# A nanobody interface with a bacterial cytoplasmic protein

A helical lysine, set beside a phenylalanine and a tyrosine, marks the site that this nanobody approaches. The target is a bacterial cytoplasmic protein, or possibly one domain of it. Every structure and binding outcome here is predicted by computation rather than measured.

Target sequence: MNKIAFFAFKEEPMCFIHVLLNALDAAEKGLEVKVVLEGASTKLIPELFSEKSVLYNLFQKCLEKNLIAGVCKACAQKMGTLEVAKEKGLEILEDMYGHAGMANFIKKGYTIITL

Starting nanobody: QVQLQESGGGLVQAGGSLRLSCAASGNIVRLGYVGWYRQAPGKERELVASINRNGFASYADSVKGRFTISRDNAKNTVYLQMNSLKPEDTAVYYCAARVYIRDSSGYYTLDPDDYWGQGTQVTVSS

Folding the sequences together gives this model.
């Protein structure tokens, strides 16, 4: 089975929704899927847990399927969302000089897709 | 190597209780997210309950109010207390975990892979 890691960089909710949709679709079709929030996408973290957000239901589905690998520590810190991420129990990734690196995923056989 | 070991399964009458344990061992710094899954013959594996590293738990609708997940971080162990068991709870139960490991540079990091136990059979007789 192919392993896919989606690294989401963009803060635009309409771009991010497609990360969630593709992750769910790939998982439903038998792929091993992980999603990493990197860069500006870490700004979205509080919104992802808000029931009023268009992203909420899809993100909850991703959490239920354990698709969210984690969020970049340094990026979330810069965007002011690190404490929310910790409080909500998201994994905090810092293996690349305080950022979430791709190399550990590549070494485990994941195909990296950046969005 | 990281290993997960389930225990506590068995045969029980409807209305009874069982407590499952999932103990992690090997080269691990700590448990992250842990989920209990079950698979009945001819059915897809389904998530039953989960707990994050901060102790927040979530449950499938079919088990809410009957099952309780908890964690003991000192023992790297997660438990599933199953009360008021029904014949439809009959399945092989698996734990799956995300784990933090220490890399060669001395940092601990989240292993990208999920780790799975071998499963424990729960059979609820009518």
């Amino acid at each position: 089975m192919n392993k896919i890691a989606f690294f989401a960089f963009k803060e635009e909710p309409m771009c991010f929704i497609h990360v969630l949709l593709n992750a769910l679709d790939a998982a439903e079709k038998g792929l091993e899927v992980k999603v990493v929030l990197e860069g500006a996408s870490t700004k979205l973290i509080p919104e992802l847990f808000s029931e009023k957000s268009v992203l909420y239901n899809l993100f909850q589905k991703c959490l239920e399927k354990n698709l969210i690998a984690g969020v970049c520590k340094a990026c979330a810190q810069k965007m002011g969302t690190l404490e929310v991420a910790k409080e909500k129990g998201l994994e905090i990734l810092e293996d690349m000089y305080g950022h979430a690196g791709m190399a550990n995923f590549i070494k485990k056989g994941y195909t990296i897709i950046t969005l | 190597q990281v290993q997960l070991q389930e225990s506590g399964g068995g045969l029980v009458q409807a209305g009874g209780s069982l407590r499952l344990s999932c103990a992690a061992s090997g080269n691990i710094v700590r448990l992250g997210y842990v989920g209990w899954y079950r698979q009945a013959p001819g059915k897809e594996r389904e998530l039953v309950a989960s707990i994050n590293r901060n102790g927040f738990a979530s449950y499938a609708d079919s088990v809410k109010g009957r099952f309780t997940i908890s964690r003991d971080n000192a023992k790297n162990t997660v438990y599933l207390q199953m009360n008021s068991l029904k014949p439809e709870d009959t399945a092989v139960y698996y734990c799956a975990a995300r784990v933090y490991i220490r890399d060669s540079s001395g940092y601990y990091t989240l292993d990208p892979d999920d780790y799975w136990g071998q499963g424990t059979q729960v059979t609820v007789s009518s």

Residues are numbered sequentially along each chain, without an antibody numbering scheme. In the starting model, the binder's CDR3 loop reaches target lysines K3, K34 and K108 and the surface around A69, E91, L93 and F105. CDR2 sits by target G89, CDR1 hydrogen-bonds to target E91, and the framework rests against target E64. Each design is made from and compared with the incumbent, the best sequence so far.

## CDR2 and the CDR3 segment facing target K108

The first design swaps R to V at position 53, where the CDR2 arginine only grazes target E91 and I92. Predicted binding is essentially unchanged, and the starting sequence remains the incumbent. Valine still brushes E91, which suggests that the long, charged side chain adds little in this pose.

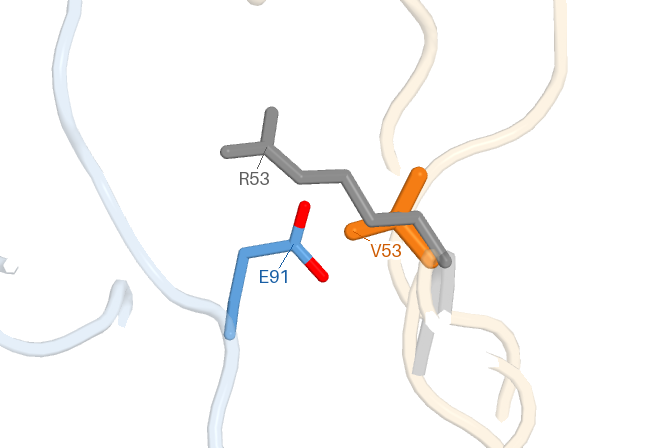
R to V at position 53 near target E91, with the old binder overlaid on the new pose, the old side chain gray, the new one orange and the target blue. Only one of the repeated predictions is pictured each time, with dashes for its possible hydrogen bonds; the description keeps to bonds found in a majority of the models.

In CDR3, D113 forms salt bridges with target K3 and K108 and a hydrogen bond with target Y110. Swapping D to G at position 113 is predicted to weaken binding. Glycine keeps only a faint contact with that tyrosine, so the likely cost is the loss of a carboxylate that serves three partners.

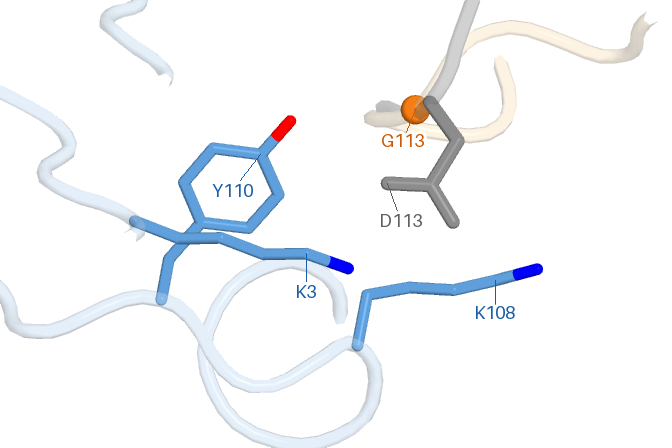
D to G at position 113, with target K3, K108 and Y110.

The neighboring binder proline nestles against target N104, F105 and K108. A swap of P to Y at position 112 gives a far poorer predicted binder. No reliable pose emerges. Tyrosine may fit badly in this spot, and it also lacks the ring that restrains proline's backbone.

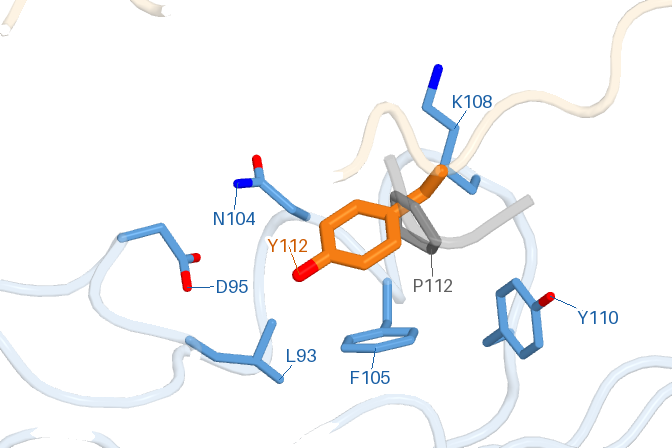
P to Y at position 112, among target residues including N104, F105 and K108.

The next design combines N to Q at position 52, which lies against target G89, with P to F at position 112, on the target helix bearing F105 and K108. The calculation strongly disfavors the pair. The binder cannot be placed with confidence. The earlier tyrosine result makes the proline swap a suspect, but neither change is isolated.

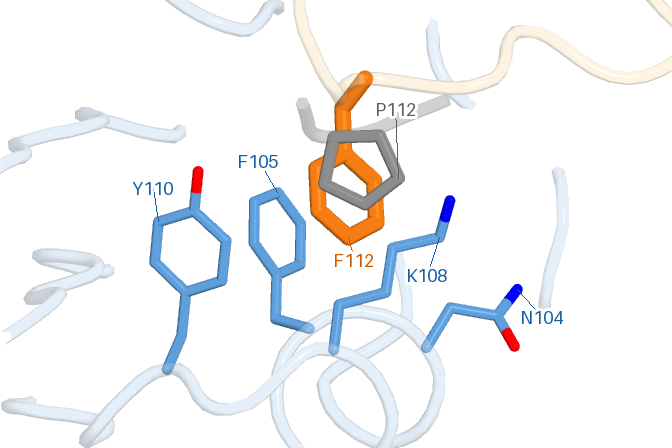
P to F at position 112, with target N104, F105, K108 and Y110.

Binder D111 forms a salt bridge with target K108, while D113 engages target K3, K108 and Y110. With D to G at position 111 and D to Y at position 113, the design ranks far lower. Its pose is uncertain. Removing both acidic partners of K108 is a plausible cause, though this design cannot apportion the loss.

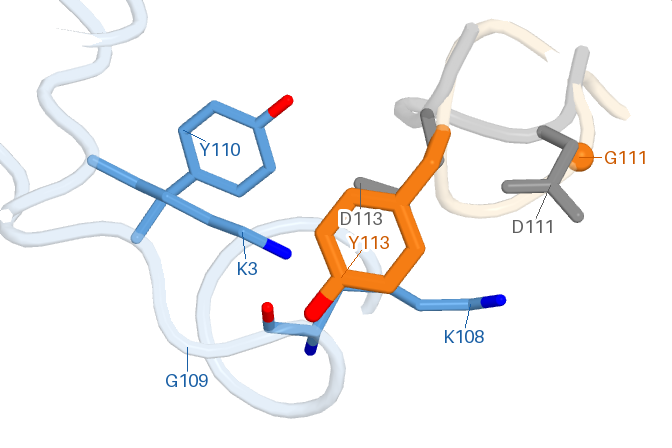
D to G at position 111 and D to Y at position 113, overlaid on the earlier pose near target K3, K108 and Y110.

Back in CDR2, R to Y at position 53 replaces the arginine that skims target E91 and I92. The predicted effect is negative. Tyrosine makes only a glancing contact with E91, much as valine does, so the contacts do not explain the difference.

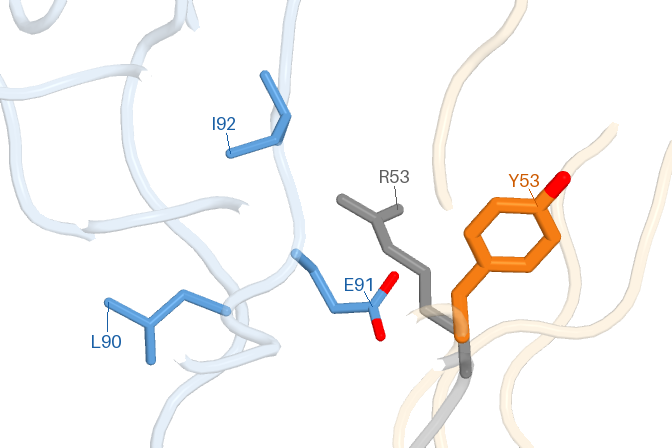
R to Y at position 53, beside target L90, E91 and I92.

Swapping D to S at position 111 puts a small, neutral side chain in place of the aspartate paired with target K108. This is predicted to weaken binding greatly. The model finds no dependable placement, which suggests that a hydroxyl cannot replace the charge, or perhaps the aspartate's role in shaping the loop.

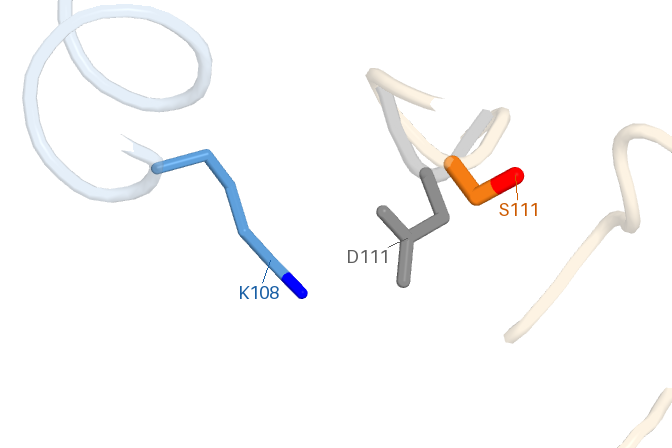
D to S at position 111, overlaid on the earlier pose beside target K108.

Another design swaps R to L at position 53, at the margin of target E91 and I92. It ranks lower than the incumbent. Leucine lightly touches G89 and E91, and the pose shifts. Binder Y100 gains contacts with target A69 and L93, and binder R102 gains a salt bridge with target E94. These apparently fail to offset the loss of binder Y33's hydrogen bond to E91 and the packing of binder L47 and R98 against target E64 and A69, respectively.

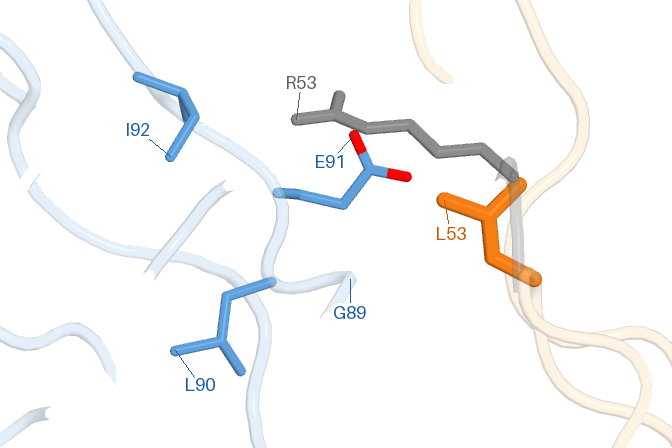
R to L at position 53, along target residues G89 through I92.

The swap of D to Y at position 113 now comes alone, replacing the partner of target K3, K108 and Y110. It is strongly disfavored by the calculation. No trustworthy pose results, even with binder D111 intact. Because glycine costs less here, tyrosine's bulk probably adds a penalty beyond the lost charge.

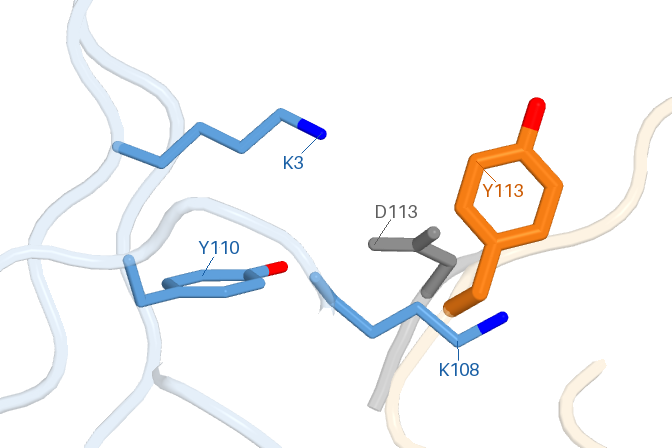
D to Y at position 113, with target K3, K108 and Y110.

## Contacts around target K34, E91 and F105

Binder R98 lies against target K34 and A69 and hydrogen-bonds to the A69 backbone. One design couples R to T at position 98 with P to Q at position 112, where proline meets target N104, F105 and K108. The result is a much poorer predicted binder. Its placement is too uncertain to assign contacts, and either swap could contribute.

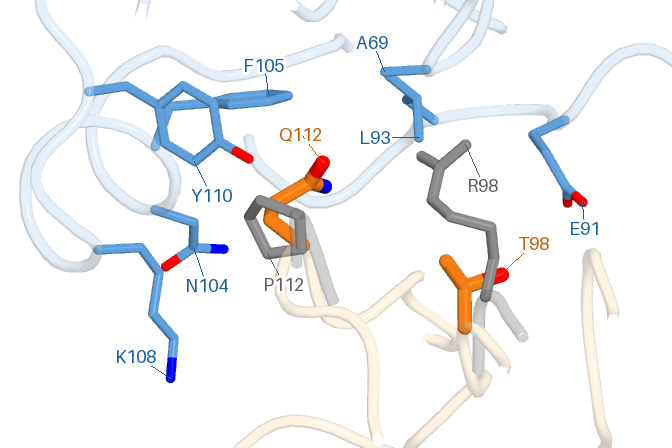
R to T at position 98 and P to Q at position 112, with target residues including A69, F105 and K108.

A swap of R to E at position 53 reverses the charge of a residue in slight contact with target E91 and I92. The calculation disfavors it. The new glutamate sits close to E91, and their repulsion plausibly outweighs any relief from binder R98 no longer lying near the like charge of target K34.

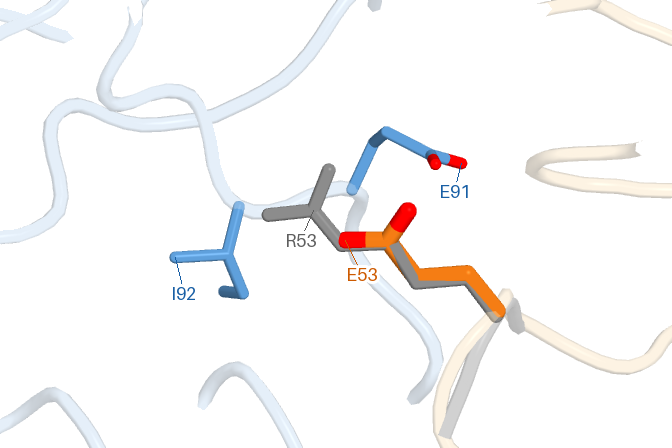
R to E at position 53 near target E91 and I92, with the old binder overlaid on the new pose.

Swapping R to Q at position 98 neutralizes the residue that sits against positive target K34 and bonds to the A69 backbone. Predicted binding weakens. Glutamine only grazes K34, A69 and E91, so arginine's reach, packing and hydrogen bond seem worth more than the repulsion costs.

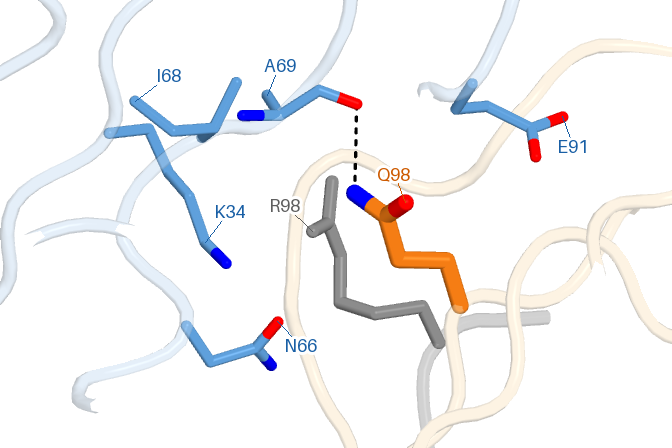
R to Q at position 98, with target residues including K34, A69 and E91.

Binder Y100 hydrogen-bonds to target E91, and binder P112 rests on the helix at target F105. Together, Y to F at position 100 and P to N at position 112 have a large negative predicted effect. No pose is well supported. The proline swap may be enough to explain this, leaving the value of the tyrosine hydroxyl unresolved.

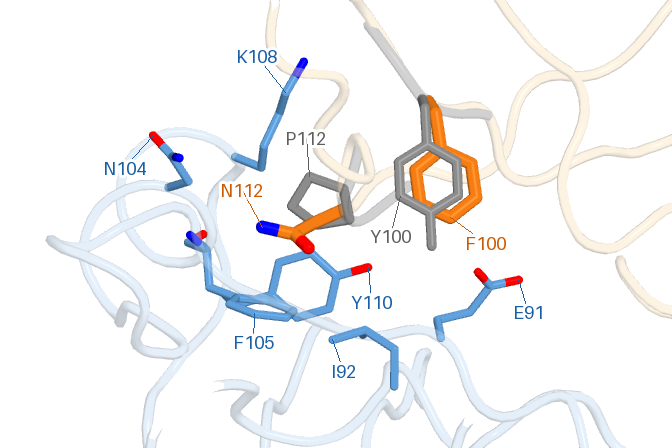
Y to F at position 100 and P to N at position 112, with target residues including E91, F105 and K108.

With P to G at position 112, the ring that contacts target N104, F105 and K108 gives way to the smallest residue. This design ranks far lower. It also lacks a reliable pose, and excess bulk cannot be the cause. Proline's compact packing and backbone restraint offer an explanation that fits every replacement tried.

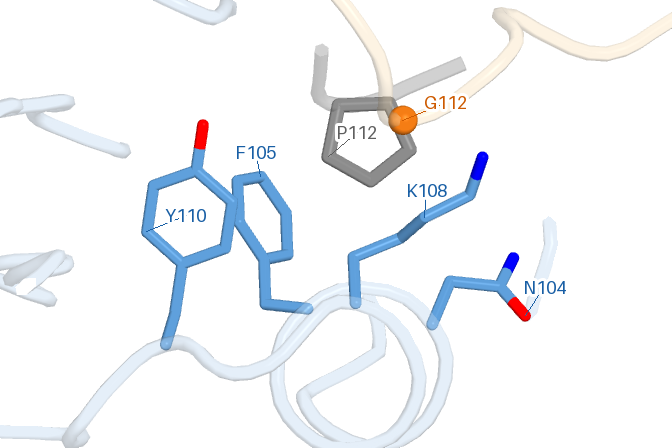
P to G at position 112, overlaid on the earlier pose by target N104, F105, K108 and Y110.

## The target surface from K86 to K108

Binder S58 in CDR2 has no consistent target contact, while L110 in CDR3 lies against target E91 and L93. Swapping S to N at position 58 and L to Y at position 110 is predicted to strengthen binding, and this design becomes the incumbent. N58 hydrogen-bonds to the backbone of target K88. The new tyrosine packs against target L93 and F105, bonds to the A69 backbone and uses its own backbone to bond to N104. Elsewhere, binder R53 gains a backbone hydrogen bond to target E91, and binder R98 loses its packing against A69. An aromatic ring with a polar tip plausibly suits this mixed surface, but this comparison cannot separate the swaps.

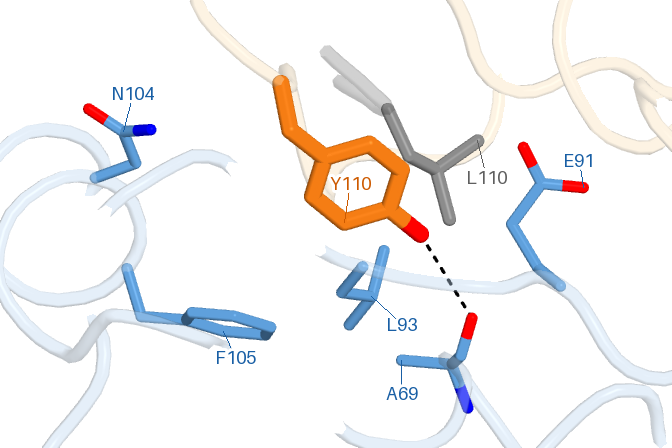
L to Y at position 110, with target A69, E91, L93, N104 and F105.

On this incumbent, D to S at position 111 again replaces a salt-bridge partner of target K108. The calculation heavily disfavors the swap. The pose is once more unreliable, suggesting that the added contacts cannot compensate for this aspartate.

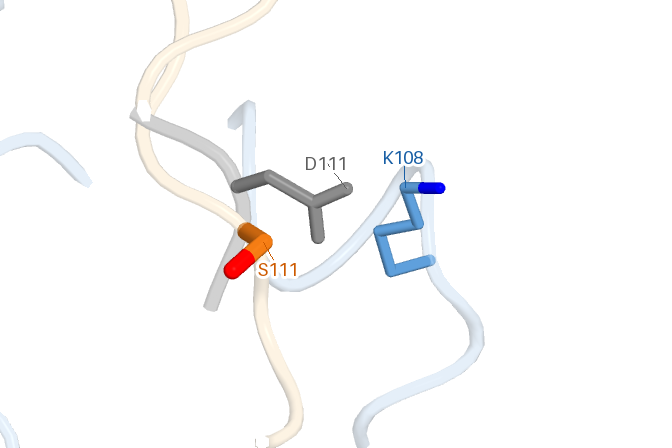
D to S at position 111, superimposed on the earlier design's pose with target K108.

In CDR2, N54 makes only marginal contact with target K86 and I92. A swap of N to E at position 54 yields a better predicted binder and is carried forward. Glutamate packs against K86, where its length and opposite charge may help, although no salt bridge is modelled. Binder R53 loses a salt bridge with target E91, and binder D114 is no longer near the like charge of target E32, so the benefit may not be purely local.

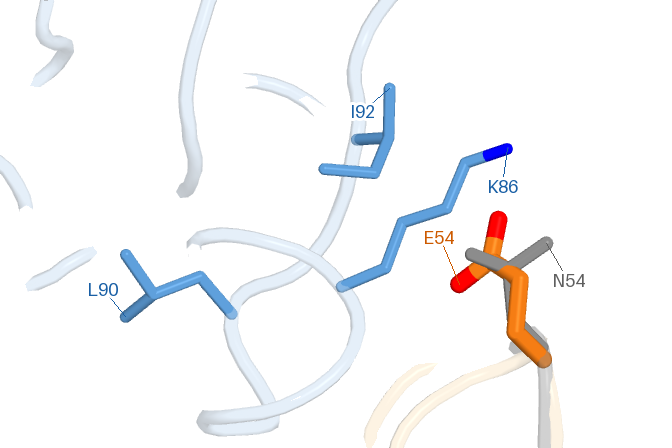
N to E at position 54, with target K86, L90 and I92.

Swapping N to S at position 58 restores the starting residue where asparagine bonds to the backbone of target K88. The design ranks about level with the incumbent, which keeps N58. Serine makes no steady contact, so that hydrogen bond appears dispensable. By inference, binder Y110 supplies most of the earlier paired gain.

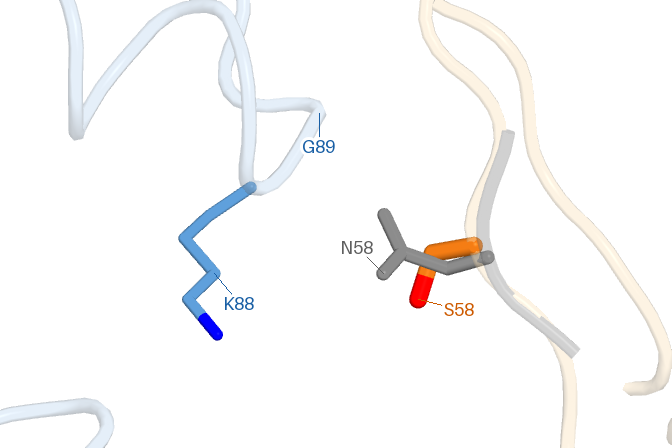
N to S at position 58, beside target K88 and G89.

## The whole interface

The best design carries N to E at position 54, S to N at position 58 and L to Y at position 110. It ranks far higher than the start, and its interface is predicted with moderate confidence.

Final nanobody: QVQLQESGGGLVQAGGSLRLSCAASGNIVRLGYVGWYRQAPGKERELVASINREGFANYADSVKGRFTISRDNAKNTVYLQMNSLKPEDTAVYYCAARVYIRDSSGYYTYDPDDYWGQGTQVTVSS

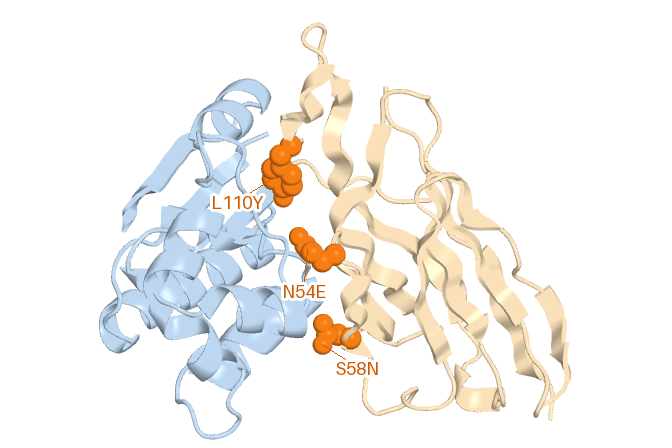
The final complex, with the target pale blue, the binder pale orange and the side chains that differ from the start as orange spheres.

The predictions favor a CDR3 that presents an aspartate, a proline and another aspartate at positions 111 to 113. Both acids pair with target K108, D113 also reaches target K3, and the proline sits against target N104 and F105. Every design that alters this segment ranks lower, usually by a wide margin. Arginine is preferred to glutamine at binder position 98, despite the nearby target K34. Binder Y33, Y100 and D114 keep their polar contacts in the final model, but their individual worth is untested.

Around that core, the predictions favor tyrosine at binder position 110, to cover target L93 and F105 while bonding to A69, and glutamate at position 54 against target K86. Position 58 accepts serine or asparagine. Position 53 tolerates valine in place of arginine in the starting design, whereas tyrosine, leucine and glutamate are disfavored. For predicted binding, the main things to avoid are replacing P112, removing either flanking charge and putting a bulky ring at position 113.